# Nanobody substitutions against a cupin barrel protein

A glutamate sits on a helix of the target, a cupin 2 conserved barrel domain-containing protein, with an aspartate one turn along and hydrophobic side chains close by. That helix and the neighbouring strands form the site for this series of nanobody (VHH) variants.

The target sequence is: MTSATRDEVPVALEGDGLELRVKPIGGGMSIGYLTLPRGTDMGPALKGMPGDACQCPHWGYVLKGRIRMRTAGGEETFEAGQAYYWSPGHVPVVEEDCELVEFSPTEEFEKVIDHVVSQAG

The starting binder is: ELQLVESGGGLVQAGGSLTVSCAASGFTVSLAYTGWSRQAPGKERELVAYIGFSGRTNYEDTVKGRFTISRDNAKNTLYLQMNSLKPEDTAMYYCARLGFASSDYLYWGQGTQVTVSG

Predicted starting complex, target first:
Amino acid sequence: MTSATRDEVPVALEGDGLELRVKPIGGGMSIGYLTLPRGTDMGPALKGMPGDACQCPHWGYVLKGRIRMRTAGGEETFEAGQAYYWSPGHVPVVEEDCELVEFSPTEEFEKVIDHVVSQAG
Amino acid sequence: ELQLVESGGGLVQAGGSLTVSCAASGFTVSLAYTGWSRQAPGKERELVAYIGFSGRTNYEDTVKGRFTISRDNAKNTLYLQMNSLKPEDTAMYYCARLGFASSDYLYWGQGTQVTVSG
Repeated sequence: MTSATRDEVPVALEGDGLELRVKPIGGGMSIGYLTLPRGTDMGPALKGMPGDACQCPHWGYVLKGRIRMRTAGGEETFEAGQAYYWSPGHVPVVEEDCELVEFSPTEEFEKVIDHVVSQAG
Repeated sequence: ELQLVESGGGLVQAGGSLTVSCAASGFTVSLAYTGWSRQAPGKERELVAYIGFSGRTNYEDTVKGRFTISRDNAKNTLYLQMNSLKPEDTAMYYCARLGFASSDYLYWGQGTQVTVSG
């Protein structure tokens, strides 16, 4: 069994006010603590993925702020206090400074991170 | 304070091998995305290889099969083993802590020069 507070989970990536803290937690899953500033649009970073979208499913909870998920079927907004499931094929757009805790399959999550990092140069 | 110090560069003949290393302080290499970039004269800096928090490695196509990134967590040190070196591998090699695509968070040391002759 394992647990971690946000501060105990190491920063894997950061920049421009974005912070990704991620740790494998067993069962093929990782816990993520994300800080996403208002105005973040992941669309450009996800270009080249299948559907130009994140294919990693996420289960989580919005701790602070508001975030919009763009999908093929339209858009849905999630706010502080909501637990969520974000199915494959989503593009996050941050409407208010957002903080999340989420759980994702490690292998699928790393594929998305690898793509985003390859865009950094 | 975050610091990255590269070493191990030098002059090597085409077809030869060389390992460069990067001693990191101020953060834990095994808990971050870290990698190597290079910049040849008159060229833009390019990401050559990186390693993620789970140990998964990635390589730029032109070095795949020739270069191997690794780390020694006890020494907090990142390595790039370069085999079958070609003159076009001549560049200043920088160790980096990686950030998001639009980020200015890539931290580099002063770099270590690798020169491949012949």

All structures here are computed, and each substitution's effect is inferred from a model's assessment of the interface rather than measured. Each design changes the reference, meaning the best binder so far. Numbering runs sequentially along each chain, without an antibody scheme.

## Arg97 to Leu

What happens when the binder's Arg97, at the base of CDR3, becomes leucine? The design is predicted to bind more weakly, and the start remains the reference. A long, positive side chain gives way to a shorter hydrophobic one, but neither binder is placed reliably on the target, so contacts cannot explain the difference.

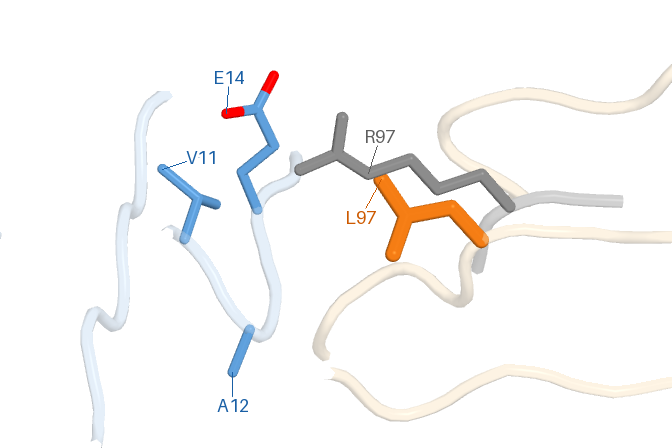
Arg97 to Leu, with the old side chain in gray, the new one in orange and target residues Val11, Ala12 and Glu14 in blue. The close-ups each come from a single predicted structure, whose polar contacts are dashed; the description keeps to bonds found in a majority of the models.

## Leu31 to Asp

How does aspartate fare in place of Leu31 in CDR1? This binder is predicted to bind far more tightly and becomes the reference. Where the start has no dependable placement, this design settles onto the target with Asp31 against the target's Pro10. A charged group may suit a partly exposed position better than leucine does, though that contact alone hardly explains so large a gain.

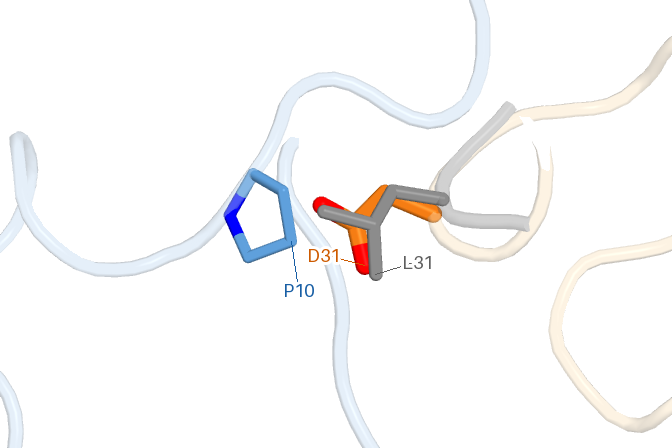
Leu31 to Asp, beside the target's Pro10.

## Ser103 to Gly

Does it matter if Ser103 in CDR3 becomes glycine? Predicted binding is about the same, so serine stays. Neither residue keeps a consistent contact with the target, and the extra backbone freedom of glycine brings no evident benefit or cost.

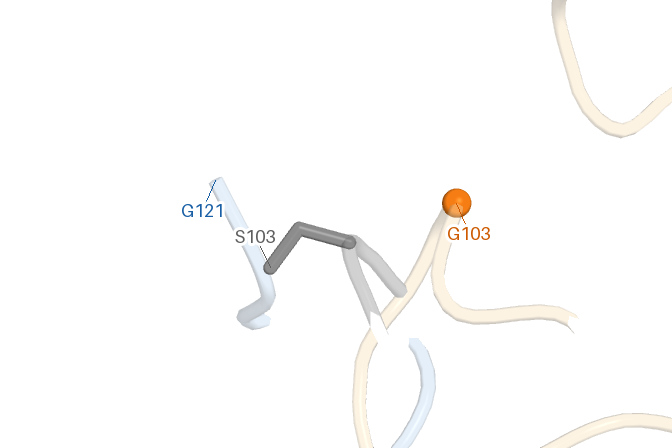
Ser103 to Gly, with the target's Gly121.

## Ser102 to Asp

What does a negative charge do next door, with Ser102 changed to aspartate? The design is expected to bind about as tightly as the reference and is not kept. Like the serine, the aspartate finds no lasting partner on the target.

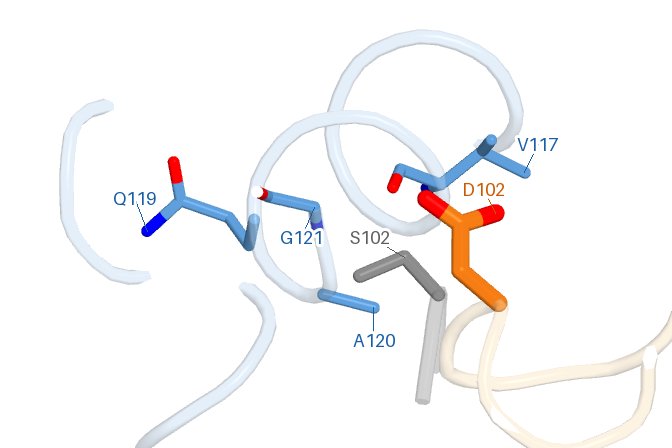
Ser102 to Asp, with target residues Val117, Gln119, Ala120 and Gly121.

## Ser102 to Thr

And if Ser102 becomes threonine? Modelled binding is essentially unchanged, and the reference stands. Threonine retains the hydroxyl and adds a methyl branch, but it engages the target no more consistently than serine does.

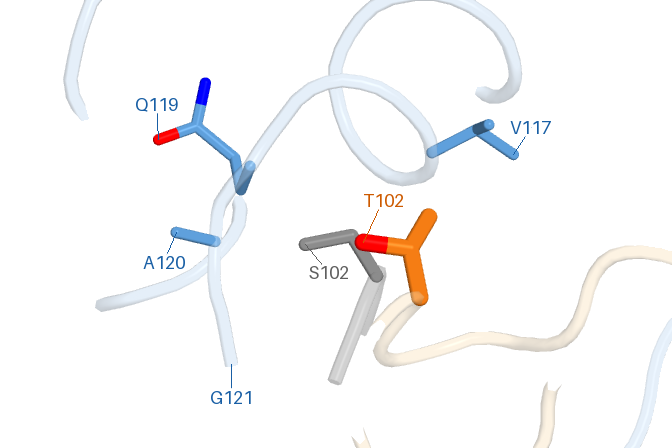
Ser102 to Thr, shown with the target's Val117, Gln119, Ala120 and Gly121.

## Phe100 to Tyr

What comes of changing Phe100 in CDR3 to tyrosine? The two are predicted to bind about equally, and phenylalanine stays. Both rings rest against the target's Leu13, Leu18 and Val116, and both residues make a backbone hydrogen bond to its Glu14.

Tyrosine trades packing on the target's Glu14 and Leu20 for Gly15 and Met42, while the binder's Phe53 leaves the target's Thr106. This largely hydrophobic patch seems to accept either ring.

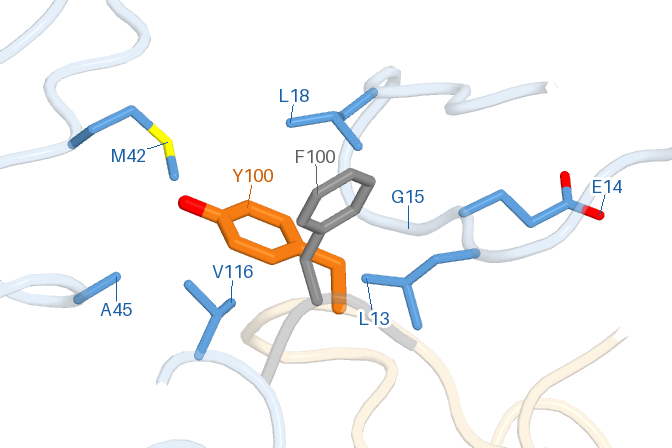
Phe100 to Tyr, among target residues Leu13, Glu14, Gly15, Leu18, Met42, Ala45 and Val116.

## Leu98 to Asp

How does the binder respond when Leu98 in CDR3 becomes aspartate? It is predicted to bind far more weakly, so leucine is retained. Leucine only grazes the target's Leu13 and Val117. Aspartate instead lies against the target's Val11 and hydrogen bonds to its backbone, and the whole binder shifts.

The binder's Asp31 leaves the target's Pro10 for a salt bridge with Lys23, and some new packing forms. However, the binder's Tyr33 and Tyr50 lose their hydrogen bonds to the target backbone at Ala12 and Asp114, respectively. A charge beside hydrophobic residues is costly to strip of water, which may be what upsets the arrangement.

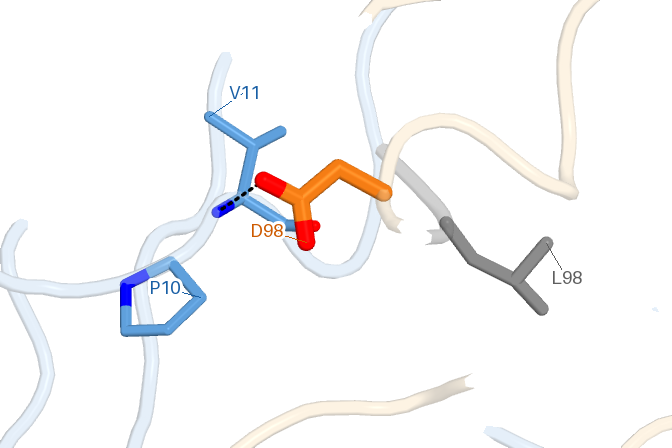
Leu98 to Asp, with the old binder laid onto the new pose and the target's Pro10 and Val11 drawn.

## Asp31 to Glu

Does lengthening Asp31 to glutamate change anything in CDR1? Predicted affinity holds level, and aspartate carries forward. Both acids lean on the target's Pro10, which suggests that the exact reach of the carboxylate matters little.

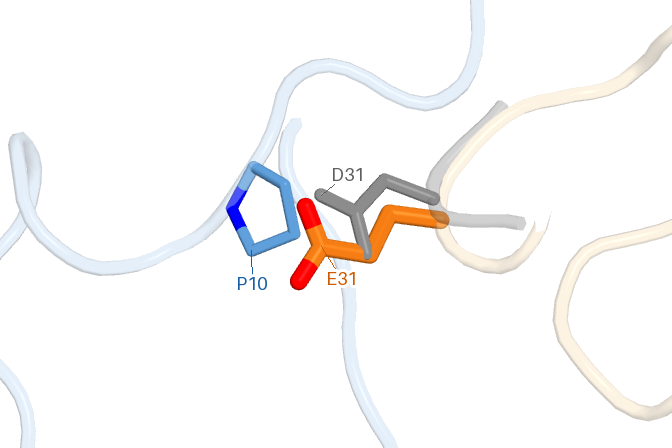
Asp31 to Glu, next to the target's Pro10.

## Ser102 to Met

What about methionine, long and nonpolar, in place of Ser102? The computed binding is much the same, leaving the reference as it is. Even with its greater reach, methionine, like serine, forms no persistent contact. Acidic, branched and hydrophobic side chains all appear tolerated here.

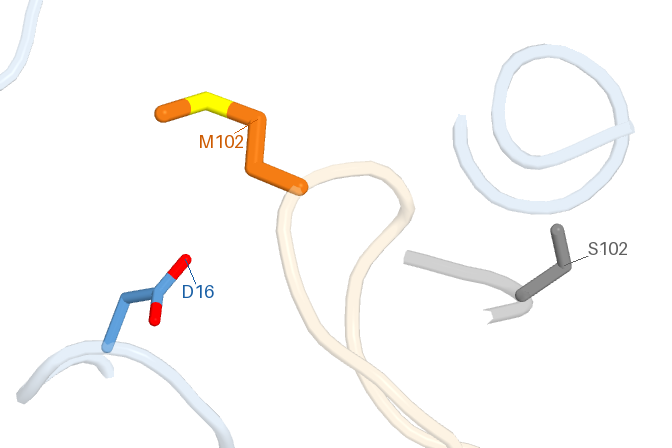
Ser102 to Met, with the old binder overlaid on the new pose and the target's Asp16 drawn.

## Arg56 to Ile

How does isoleucine compare with Arg56 in CDR2? The design is predicted to bind more weakly and is set aside. Arginine lies along the target's Glu110 and forms a salt bridge with Asp114 on the same helix. Isoleucine preserves the packing but cannot pair with a charge, which is the likely cost. Elsewhere, the binder's Ser102 reaches the target's Ala120, and its Phe53 loses touch with the target's Thr106.

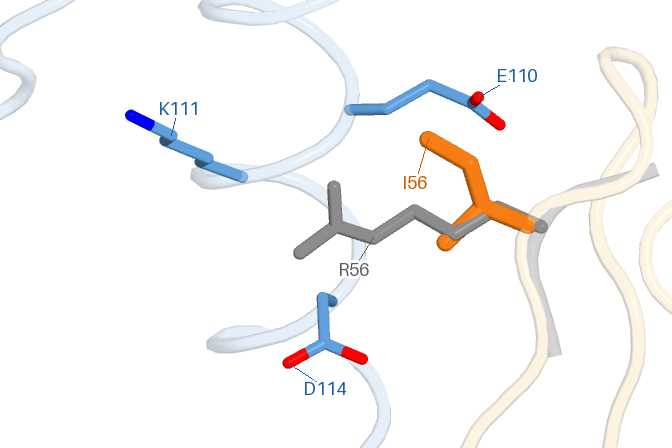
Arg56 to Ile, with target residues Glu110, Lys111 and Asp114.

## Leu98 to Ile

What if Leu98 becomes its isomer, isoleucine? Predicted binding is about equal, and leucine stays. Light contact with the target's Leu13 and Val117 turns into firmer packing on Val117, while the binder's Phe53 again parts from the target's Thr106. Set beside the aspartate result, this suggests that hydrophobic character matters more here than the position of the branch.

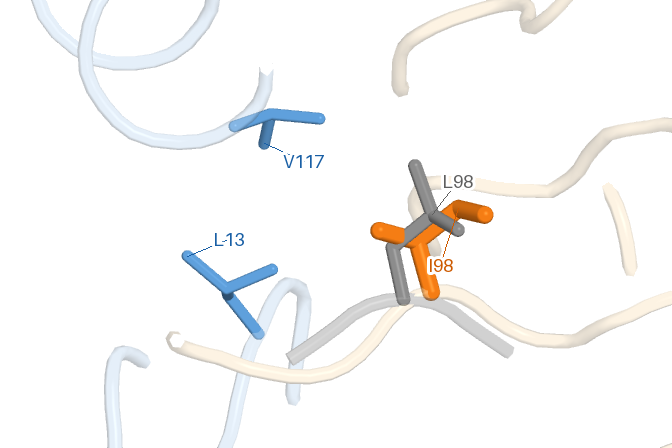
Leu98 to Ile, with the target's Leu13 and Val117.

## Ser54 to Arg

What is the effect of arginine in place of Ser54 in CDR2? The model has this design binding more weakly, so it is dropped. Serine hydrogen bonds to the target's Glu110, whereas arginine forms a salt bridge with it and presses against both Glu110 and Thr106. The binder's Tyr33 gains contacts with the target's Asp114 and Val117, and its Phe53 loses the target's Thr106.

These contacts do not readily explain the decline. One possibility is that arginine is too bulky so close to the helix, despite its complementary charge.

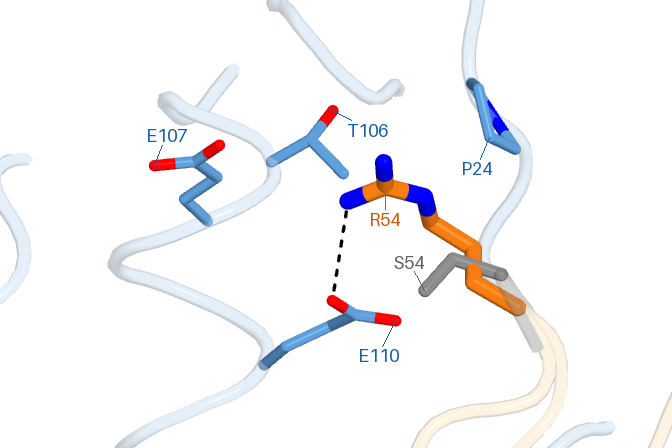
Ser54 to Arg, with target residues Pro24, Thr106, Glu107 and Glu110.

## Ala32 to Met

How does CDR1 take a change from Ala32 to methionine? This variant is predicted to bind more weakly, and alanine remains. Alanine touches the target's Ala12, and methionine extends that contact to Val11. Meanwhile, the binder's Arg97 loses its hydrogen bond to the backbone of that same Val11, so the larger side chain may be displacing a more useful interaction.

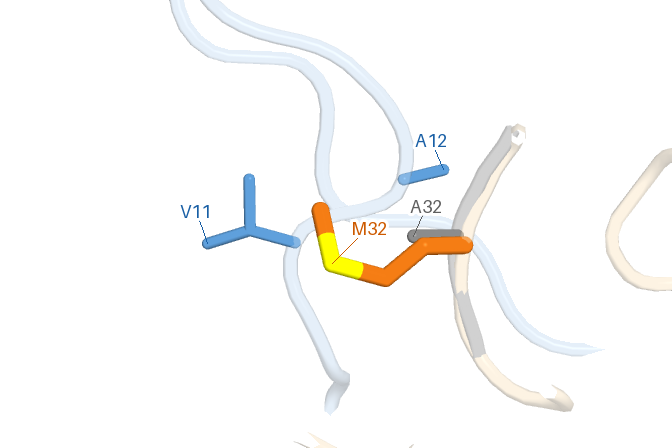
Ala32 to Met, beside the target's Val11 and Ala12.

## Phe53 to Trp

What follows when Phe53 in CDR2 grows into tryptophan? Expected binding is about level, so phenylalanine is kept. Both rings meet the target's Val22, Pro24 and Glu110, and tryptophan exchanges Thr106 for Ala12 and Phe109. The binder's Tyr33 also picks up the target's Asp114 and Val117. There seems to be room for the larger ring, but no net reward for it.

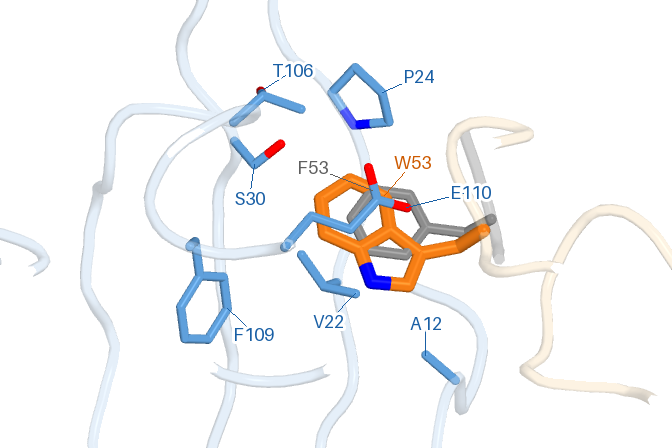
Phe53 to Trp, among target residues Ala12, Val22, Pro24, Ser30, Thr106, Phe109 and Glu110.

## Asp104 to Arg

What does reversing a charge in CDR3, Asp104 to arginine, do? The design is predicted to bind more tightly and takes over as the reference. Aspartate has no regular partner, while arginine rests on the target's Ala120 and hydrogen bonds to the backbone of Ser118 and Ala120.

These residues lie where the target's last helix ends, and exposed carbonyl oxygens at a helix end suit a positive hydrogen bond donor, which plausibly explains the gain. The binder's Tyr33 also adds contacts with the target's Glu110 and Asp114, while its Phe53 comes away from the target's Thr106.

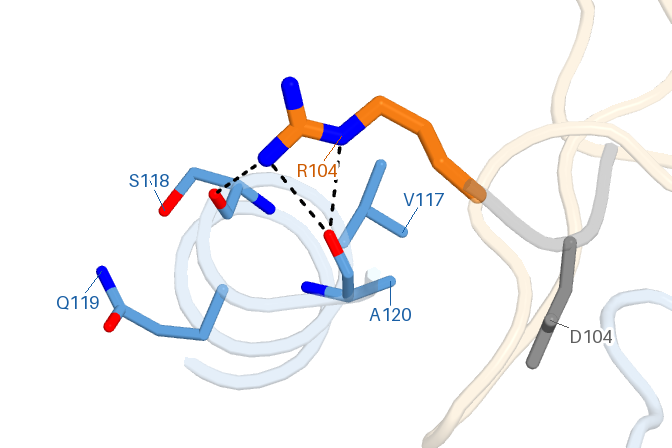
Asp104 to Arg, with the old binder superimposed on the new pose and target residues Val117, Ser118, Gln119 and Ala120 drawn.

## Asp31 to Met

With Arg104 in place, how does methionine do instead of Asp31? It is predicted to bind more weakly, so aspartate stays. Either residue sits against the target's Pro10, though the binder's Tyr33 stops packing against the target's Asp114. Both acids tried here fare well, and both hydrophobic residues trail aspartate. Attraction to the target's nearby Lys23 could contribute, although the reference shows no salt bridge to it.

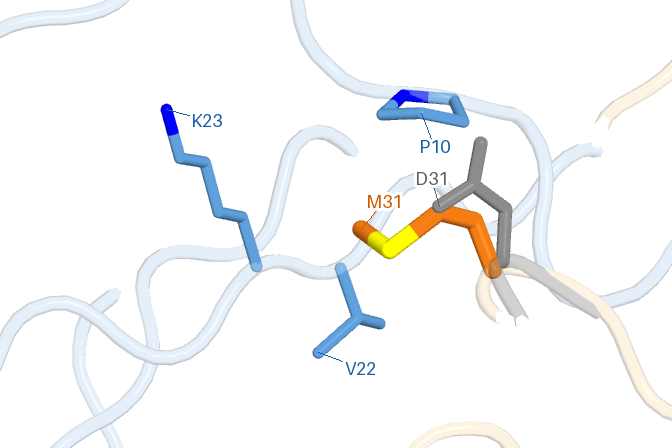
Asp31 to Met, with the target's Pro10, Val22 and Lys23.

## Ser54 to Ala

What happens when Ser54 sheds its hydroxyl to become alanine? The binder is predicted to bind far more tightly and becomes the reference. The side-chain hydrogen bond to the target's Glu110 disappears, while the one from the binder's backbone survives.

Neighbours rearrange as well. The binder's Tyr33 leaves the target's Glu110 and settles against Ala12 and Leu13, and its Phe53 moves from the target's Pro24 to Thr106. Since arginine ranks below serine and alanine above it, a small nonpolar residue may let the CDR2 backbone fit best around the glutamate.

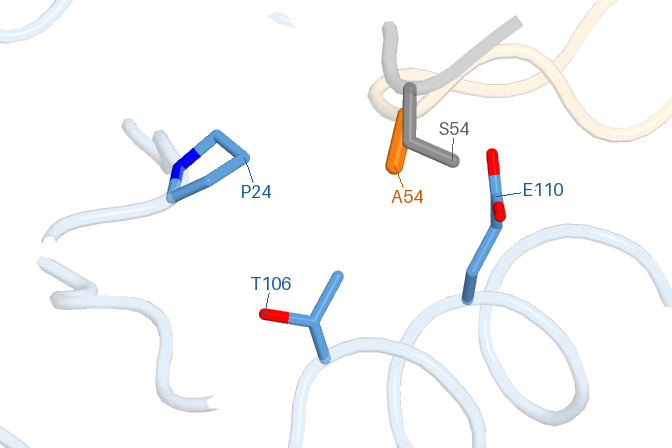
Ser54 to Ala, with target residues Pro24, Thr106 and Glu110.

## Leu31 to Asp, Ser54 to Ala and Asp104 to Arg together

The best design of the series carries these three substitutions. Its interface is modelled with confidence, and it is predicted to bind far more tightly than the start.

Its sequence is: ELQLVESGGGLVQAGGSLTVSCAASGFTVSDAYTGWSRQAPGKERELVAYIGFAGRTNYEDTVKGRFTISRDNAKNTLYLQMNSLKPEDTAMYYCARLGFASSRYLYWGQGTQVTVSG

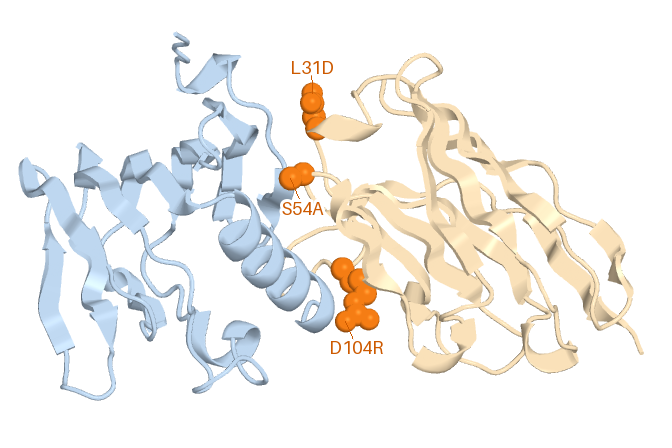
The whole final complex, with the target in pale blue, the binder in pale orange and the side chains that differ from the start as orange spheres.

## What this target wants from a binder

Along the target's helix, the predictions favor hydrogen bond donors and a well-placed positive charge. The target's Glu110 is held by the binder's backbone from Phe53 to Arg56, with alanine the preferred residue at 54. The target's Asp114 takes a salt bridge from the binder's Arg56 and hydrogen bonds from Tyr33, Tyr50 and Asn58.

Aromatic residues cover the surface between helix and strands. The binder's Tyr33 and Phe100 pack there and pair their backbones with the target's Ala12 and Glu14, respectively. Binder positions 53 and 100 each accept a second kind of ring, and 98 does well with leucine or isoleucine. At the edges, the predictions favor an acid at 31 and arginine at 104, while 102 and 103 are indifferent to the substitutions tried.

They disfavor aspartate at binder position 98, bulky residues at 32 and 54, and hydrophobic replacements for Asp31, Arg56 or Arg97. An added contact does not by itself raise predicted affinity: at position 54, a salt bridge ranks below a simple methyl group.